# Editing a minibinder against an Enterococcus aminopeptidase

The target was an aminopeptidase from Enterococcus, possibly a single domain of it: MGWMDQLKENFSFSELTGLYQAYQKGNLDIKGLLNNDFLKKYTDFADLDAFMAKLGIKDENQIMDFLKDRGNRQKADQVVNAHTQFDSVIAMLKKALNQ

The starting minibinder was: SILEANINFALSLIKNALKDFLKSKLKLKKSEQKKLLKEVIKDKEKFIEENAKETKEILGLSEKQVKEVKKEIEKIFDKLVEEFKEKISQ

Modelled complex:
Amino acid sequence: MGWMDQLKENFSFSELTGLYQAYQKGNLDIKGLLNNDFLKKYTDFADLDAFMAKLGIKDENQIMDFLKDRGNRQKADQVVNAHTQFDSVIAMLKKALNQ
Amino acid sequence: SILEANINFALSLIKNALKDFLKSKLKLKKSEQKKLLKEVIKDKEKFIEENAKETKEILGLSEKQVKEVKKEIEKIFDKLVEEFKEKISQ
């Protein structure tokens, strides 16, 4: 496997860039997507604040910048895996976006 | 501007991906690190072109904006690869 293919295995470039573009245009409402009905259905979180507290952030507007860092994505994926039906934070956001 | 923010976000992702990849390879034997460095340097233009093409497609960039993105990706590549080269030569 070439080095660029190995790099891409941990690289969610198009998914994250597309989500950020939607966020910047006002088309991605994190609080509306990760609402209490979604969280009750797919997670053990009472609300979005509980999820954000596990990540160490206080504002849903920090989520996309938080996810720019691979270590933060790994932390978010661990939290998502432990508390939700999803294997990653990107998978959770994509599911919420398609609801 | 919103477009500048989206470009900077994409560039940050490219930078972090290459940085994390090269950092993960500091555990390799010296011979494997030297082989990897040669392959990475050989593929410099491919790395720049593929990432710039994908950024253009996602964000709808003009050719002028693509040229600027390529320059920024090259700066990212050169800096991170030089840092890796220095670390493995110690």

All structures and effects on binding were computed by a model that predicted and judged the interface, and none was measured.

1. T55Y replaced Thr55 in the binder's second helix, which only grazed target Phe13. Predicted binding dropped sharply. Tyr55 lay against target Thr17, and nearby contacts shifted, with binder Ala10 losing target Phe13 and binder Ala17 trading target Phe11 for Phe13. The large ring probably crowded this patch, and the starting sequence remained the working design.

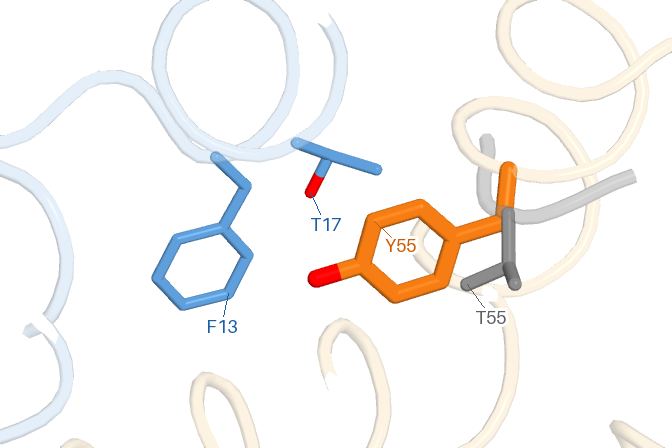
T55Y beside target Phe13 and Thr17, with the old side chain gray, the new one orange and target residues blue. Throughout, dashed lines are the polar contacts of just the one model drawn; the text follows the consensus of the predictions, so the two can differ.

2. E86K reversed the charge of Glu86, a third-helix binder residue with no lasting target contact. Scoring suggested unchanged binding. Lys86 also stayed clear of the target, which likely explained the indifference to charge, although binder Ile2 gained a contact with target Gln24. The edit was not kept.

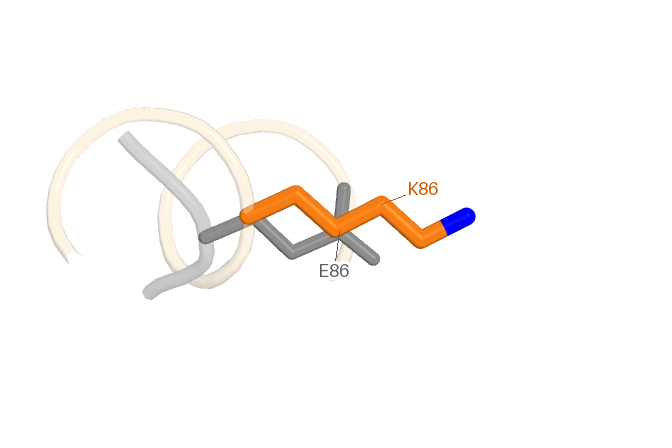
E86K, with no target residue near enough to draw.

3. F47Y added a hydroxyl to binder Phe47, which rested on target Trp3 and Met4 from the second helix. Relative to the working design, the variant was predicted to be an equivalent binder and was set aside. Tyr47 held the same partners, suggesting that the shared ring made the contact and the hydroxyl added little.

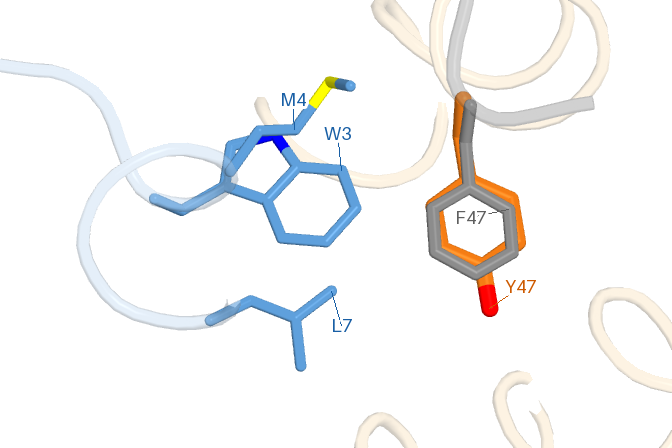
F47Y with target Trp3, Met4 and Leu7.

4. V40I enlarged binder Val40, another second-helix neighbor of target Trp3. Per the model, the edit probably did not alter affinity. Ile40 still met Trp3, so the extra carbon seemed to fit without finding anything new. Valine stayed.

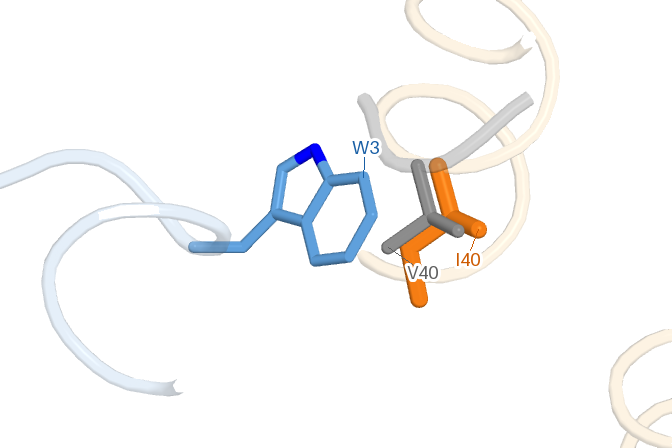
V40I beside target Trp3.

5. A17R put a long, charged side chain in the binder's first helix, where Ala17 sat against target Leu7 and Phe11. Modelled binding fell, and the edit was discarded. Arg17 touched target Leu7 and Phe13, while binder Leu18 moved from target Leu7 to Trp3. This nonpolar site probably had little room for arginine.

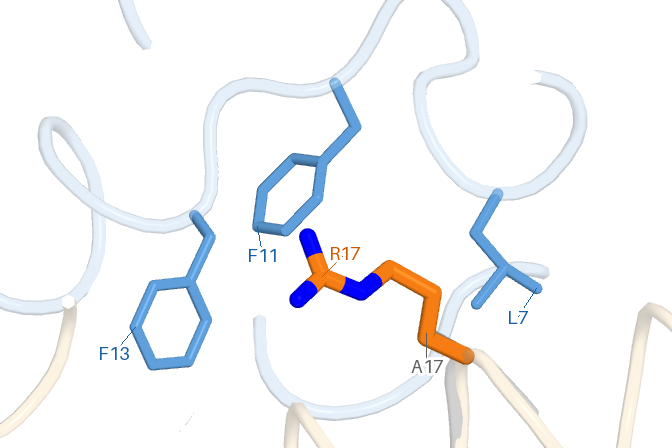
A17R among target Leu7, Phe11 and Phe13.

6. D43V replaced binder Asp43 in the second helix, which both touched target Trp3 and hydrogen-bonded to it. Scoring suggested much poorer binding, and the model could no longer place the binder reliably. Valine's side chain cannot accept a hydrogen bond, so loss of that bond was a plausible cause. Aspartate was retained.

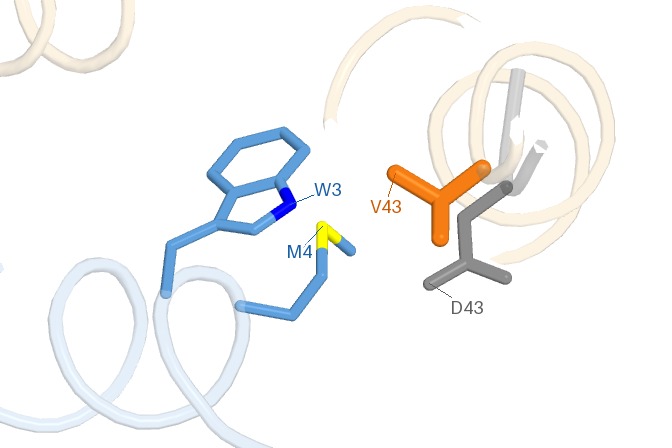
D43V with target Trp3 and Met4.

7. E50Q neutralized binder Glu50, which formed a salt bridge from the second helix to target Lys8. The variant was predicted to bind about as well as the working design and was not adopted. Gln50 only brushed target Met4 and Lys8. The bridge apparently contributed little, as is common where water competes for charged groups.

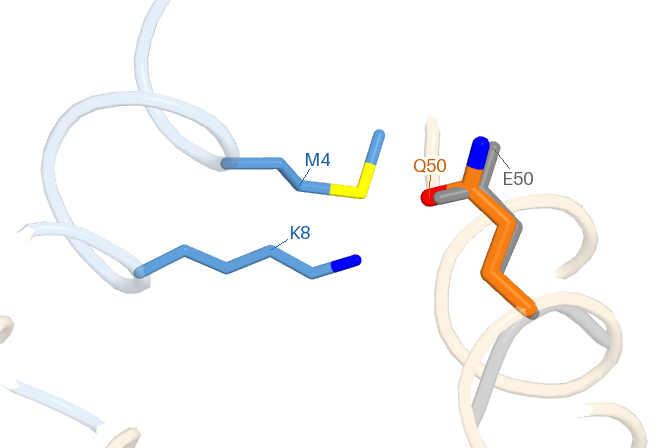
E50Q near target Met4 and Lys8.

8. F77Y altered Phe77 in the binder's third helix, which had only a glancing contact with target Trp3. The model indicated that affinity was probably unchanged. Tyr77 made no consistent target contact, suggesting that this position was peripheral to binding. Phenylalanine stayed.

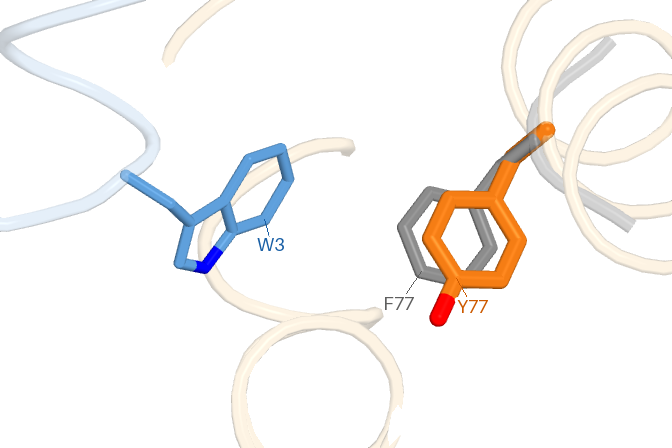
F77Y near target Trp3.

9. T55I exchanged binder Thr55, at the edge of target Phe13, for a larger nonpolar residue. Computed binding declined, so threonine remained. Ile55 made fuller contact with Phe13, while target Lys8 left binder Glu50 for binder Asn51 and Glu54. Tyrosine had caused a similar switch of salt bridge, so added bulk here may have disturbed the surrounding fit.

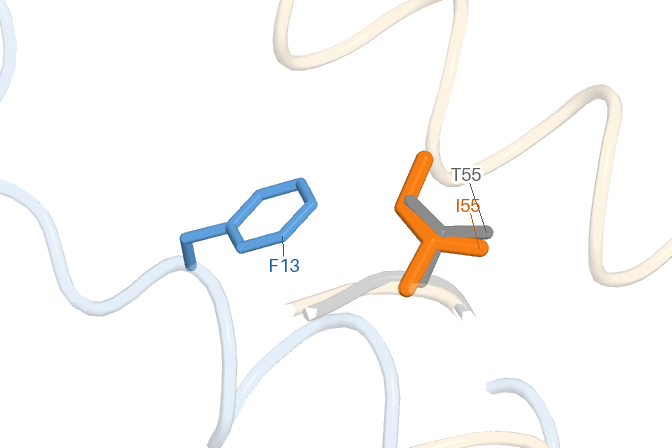
T55I beside target Phe13.

10. L13W enlarged binder Leu13, which nestled among target Phe13, Leu16 and Lys68 from the first helix. Scoring pointed to far poorer binding, and the edit was rejected. No dependable bound arrangement emerged. Tryptophan's rigid double ring was probably too big for the space that leucine filled.

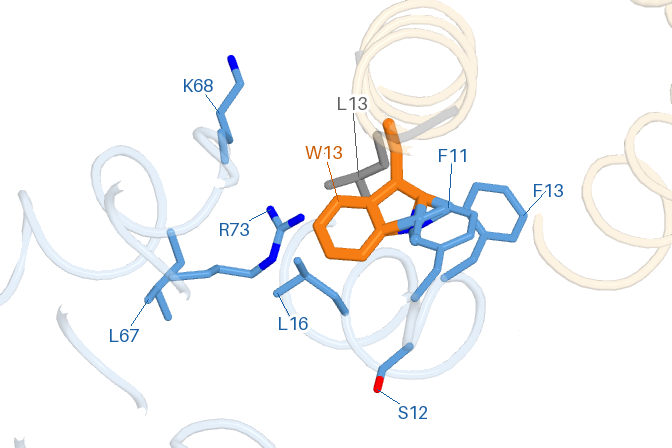
L13W amid target residues including Phe11, Phe13, Leu16, Leu67 and Lys68.

11. F9M removed the ring of binder Phe9, a first-helix residue surrounded by target Leu16, Thr17, Tyr20, Met64 and Lys68. Compared with the working design, the variant was a much poorer predicted binder and was dropped. Its position on the target became uncertain. Methionine is also nonpolar, but its thin, flexible chain probably could not replace a broad, flat surface.

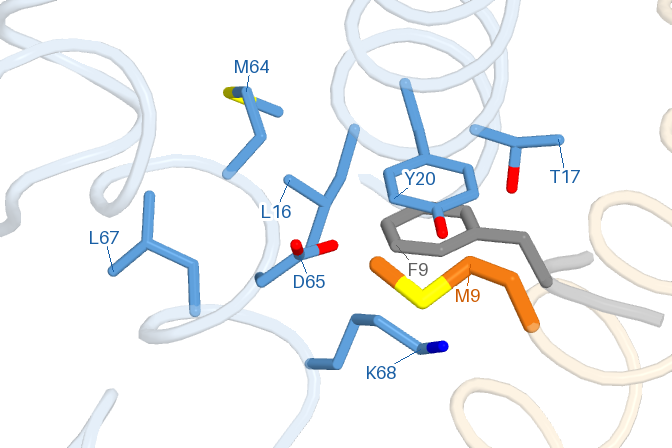
F9M amid target residues including Leu16, Thr17, Tyr20, Met64 and Lys68.

12. A17V added two methyl groups to binder Ala17, next to target Leu7 and Phe11. According to the model, this probably lowered affinity. Val17 kept both partners, so the contacts alone did not explain the loss. Taken with the arginine variant, it suggested a close approach that suited a very small side chain. Alanine stayed.

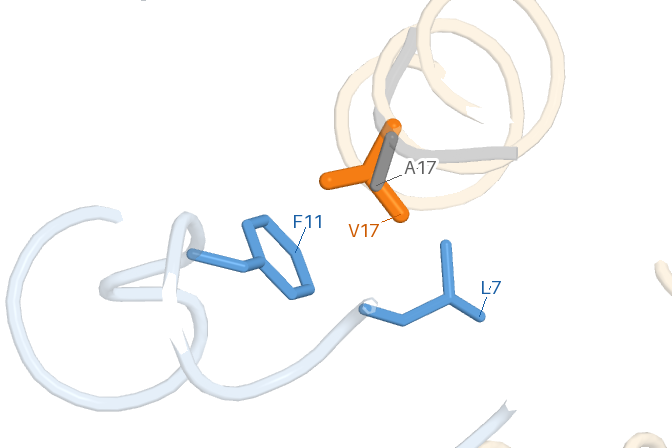
A17V with target Leu7 and Phe11.

13. F9Y added a hydroxyl to binder Phe9 in its pocket of target Leu16, Thr17, Tyr20, Met64 and Lys68. Predicted binding rose. Tyr9 kept these contacts except Thr17 and formed a hydrogen bond to the backbone of target Met64. The likely benefit was that it preserved the ring that methionine had lacked while adding a polar anchor. This variant became the working design.

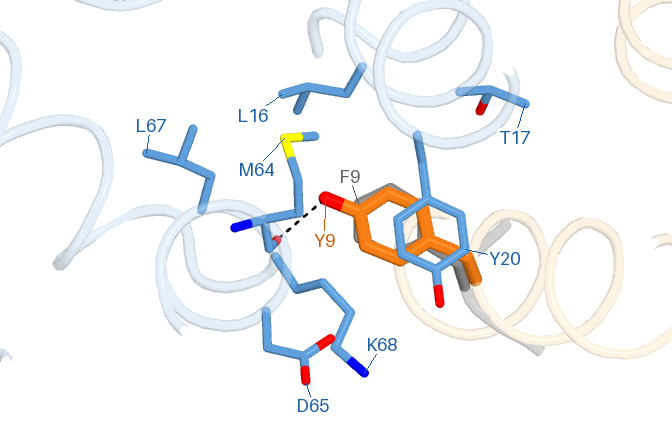
F9Y amid target residues including Leu16, Thr17, Tyr20, Met64 and Lys68.

14. A5M lengthened binder Ala5, which lightly touched target Tyr20 and Gln24 near the start of the first helix. Scoring suggested binding on a par with the new working design. Met5 still only skimmed those residues, so its extra length apparently found no pocket. The edit was not carried forward.

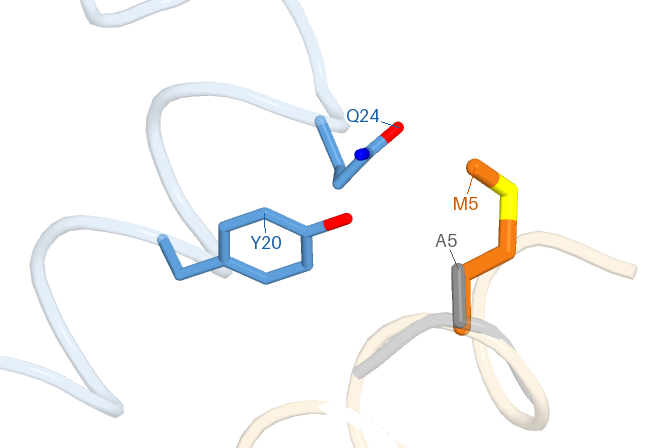
A5M near target Tyr20 and Gln24.

15. Y9S shortened binder Tyr9, which contacted target Leu16, Tyr20, Met64 and Lys68 and bonded to the Met64 backbone. Against the working design, the variant was predicted to be a far weaker binder, and the model found no convincing placement for it. Serine has a hydroxyl too, but probably could neither fill the pocket nor reach that backbone. Tyrosine was kept.

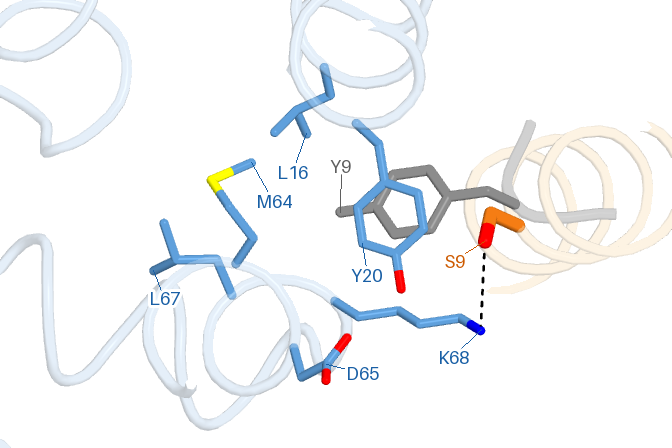
Y9S amid target residues including Leu16, Tyr20, Met64 and Lys68.

16. L36W introduced a large aromatic group at binder Leu36, which leaned on target Trp3 from the second helix. Per the model, affinity probably decreased. Trp36 still touched Trp3, and binder Leu18 now did as well. The contacts gave no clear cause, though the bulk may have strained the local packing. Leucine remained.

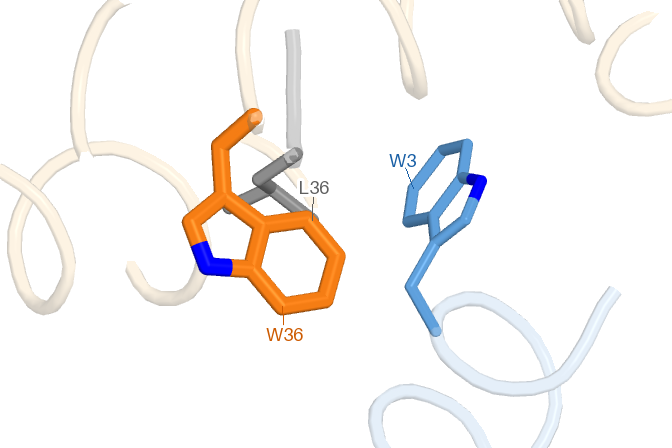
L36W beside target Trp3.

17. N51M replaced polar Asn51 in the binder's second helix, which scarcely reached target Phe11. Modelled binding increased. Met51 settled against Phe11, although binder Leu36 lost its contact with target Trp3. A longer, flexible, nonpolar chain probably covered the aromatic ring better than the amide had. N51M joined F9Y in the working design.

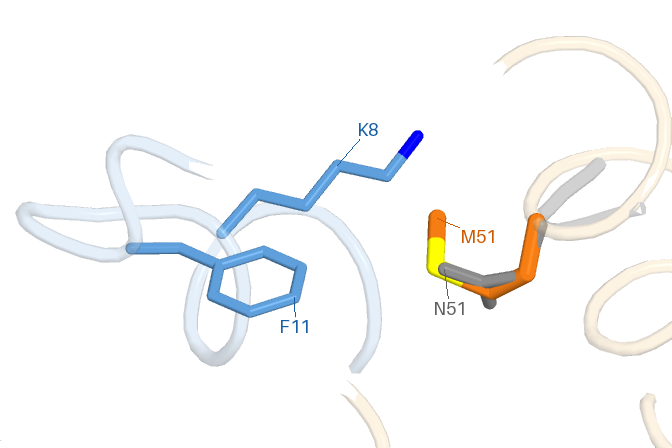
N51M with target Lys8 and Phe11.

18. I58A trimmed binder Ile58, which lay across target Phe13, Ser14 and Thr17 late in the second helix. Scoring suggested essentially unchanged binding. Ala58 made only faint contact with target Phe13, Thr17 and Gln21, while binder Asn6 lost target Gln24 and binder Leu59 lost target Thr17. These contacts apparently mattered less than the structure implied. The edit was not adopted.

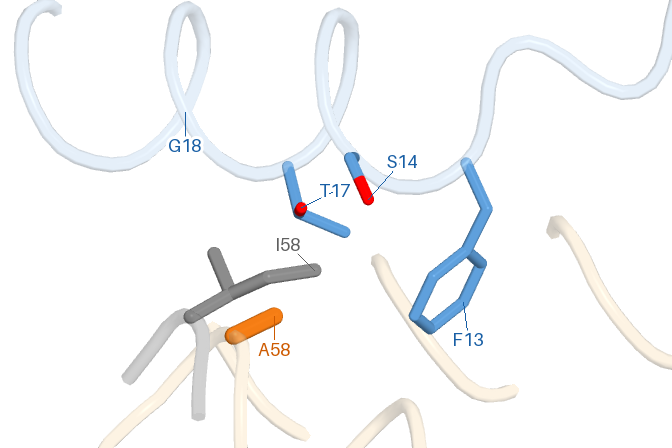
I58A with target Phe13, Ser14, Thr17 and Gly18.

The best design overall carried F9Y/N51M and was predicted to bind far better than the start, with a confidently modelled interface: SILEANINYALSLIKNALKDFLKSKLKLKKSEQKKLLKEVIKDKEKFIEEMAKETKEILGLSEKQVKEVKKEIEKIFDKLVEEFKEKISQ

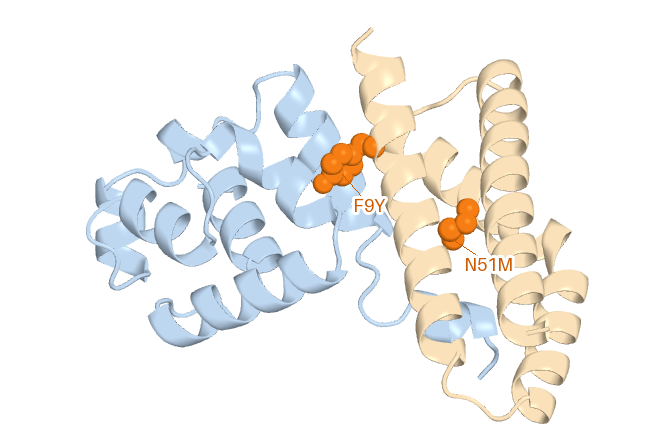
The final complex, with the target pale blue, the binder pale orange and the side chains changed by F9Y/N51M as orange spheres.

For this target, the predictions favored a largely nonpolar face on the binder's first two helices, secured by well-placed hydrogen bonds. Binder position 9 called for an aromatic ring among target Leu16, Tyr20, Met64 and Lys68, preferably a tyrosine reaching the Met64 backbone. Position 51 favored methionine over asparagine against target Phe11. The model also preferred leucine at binder position 13, a hydrogen-bonding aspartate at 43 beside target Trp3, and the small residues alanine at 17 and threonine at 55.

Around target Trp3, binder position 40 accepted valine or isoleucine, and 47 accepted phenylalanine or tyrosine. The edits tried at binder positions 5, 50, 58, 77 and 86 made little predicted difference, even when a salt bridge or visible packing disappeared. The predictions argued against removing the ring at 9, making 43 nonpolar, or adding bulk at 13, 17, 36 or 55, even where the larger residue brought new contacts.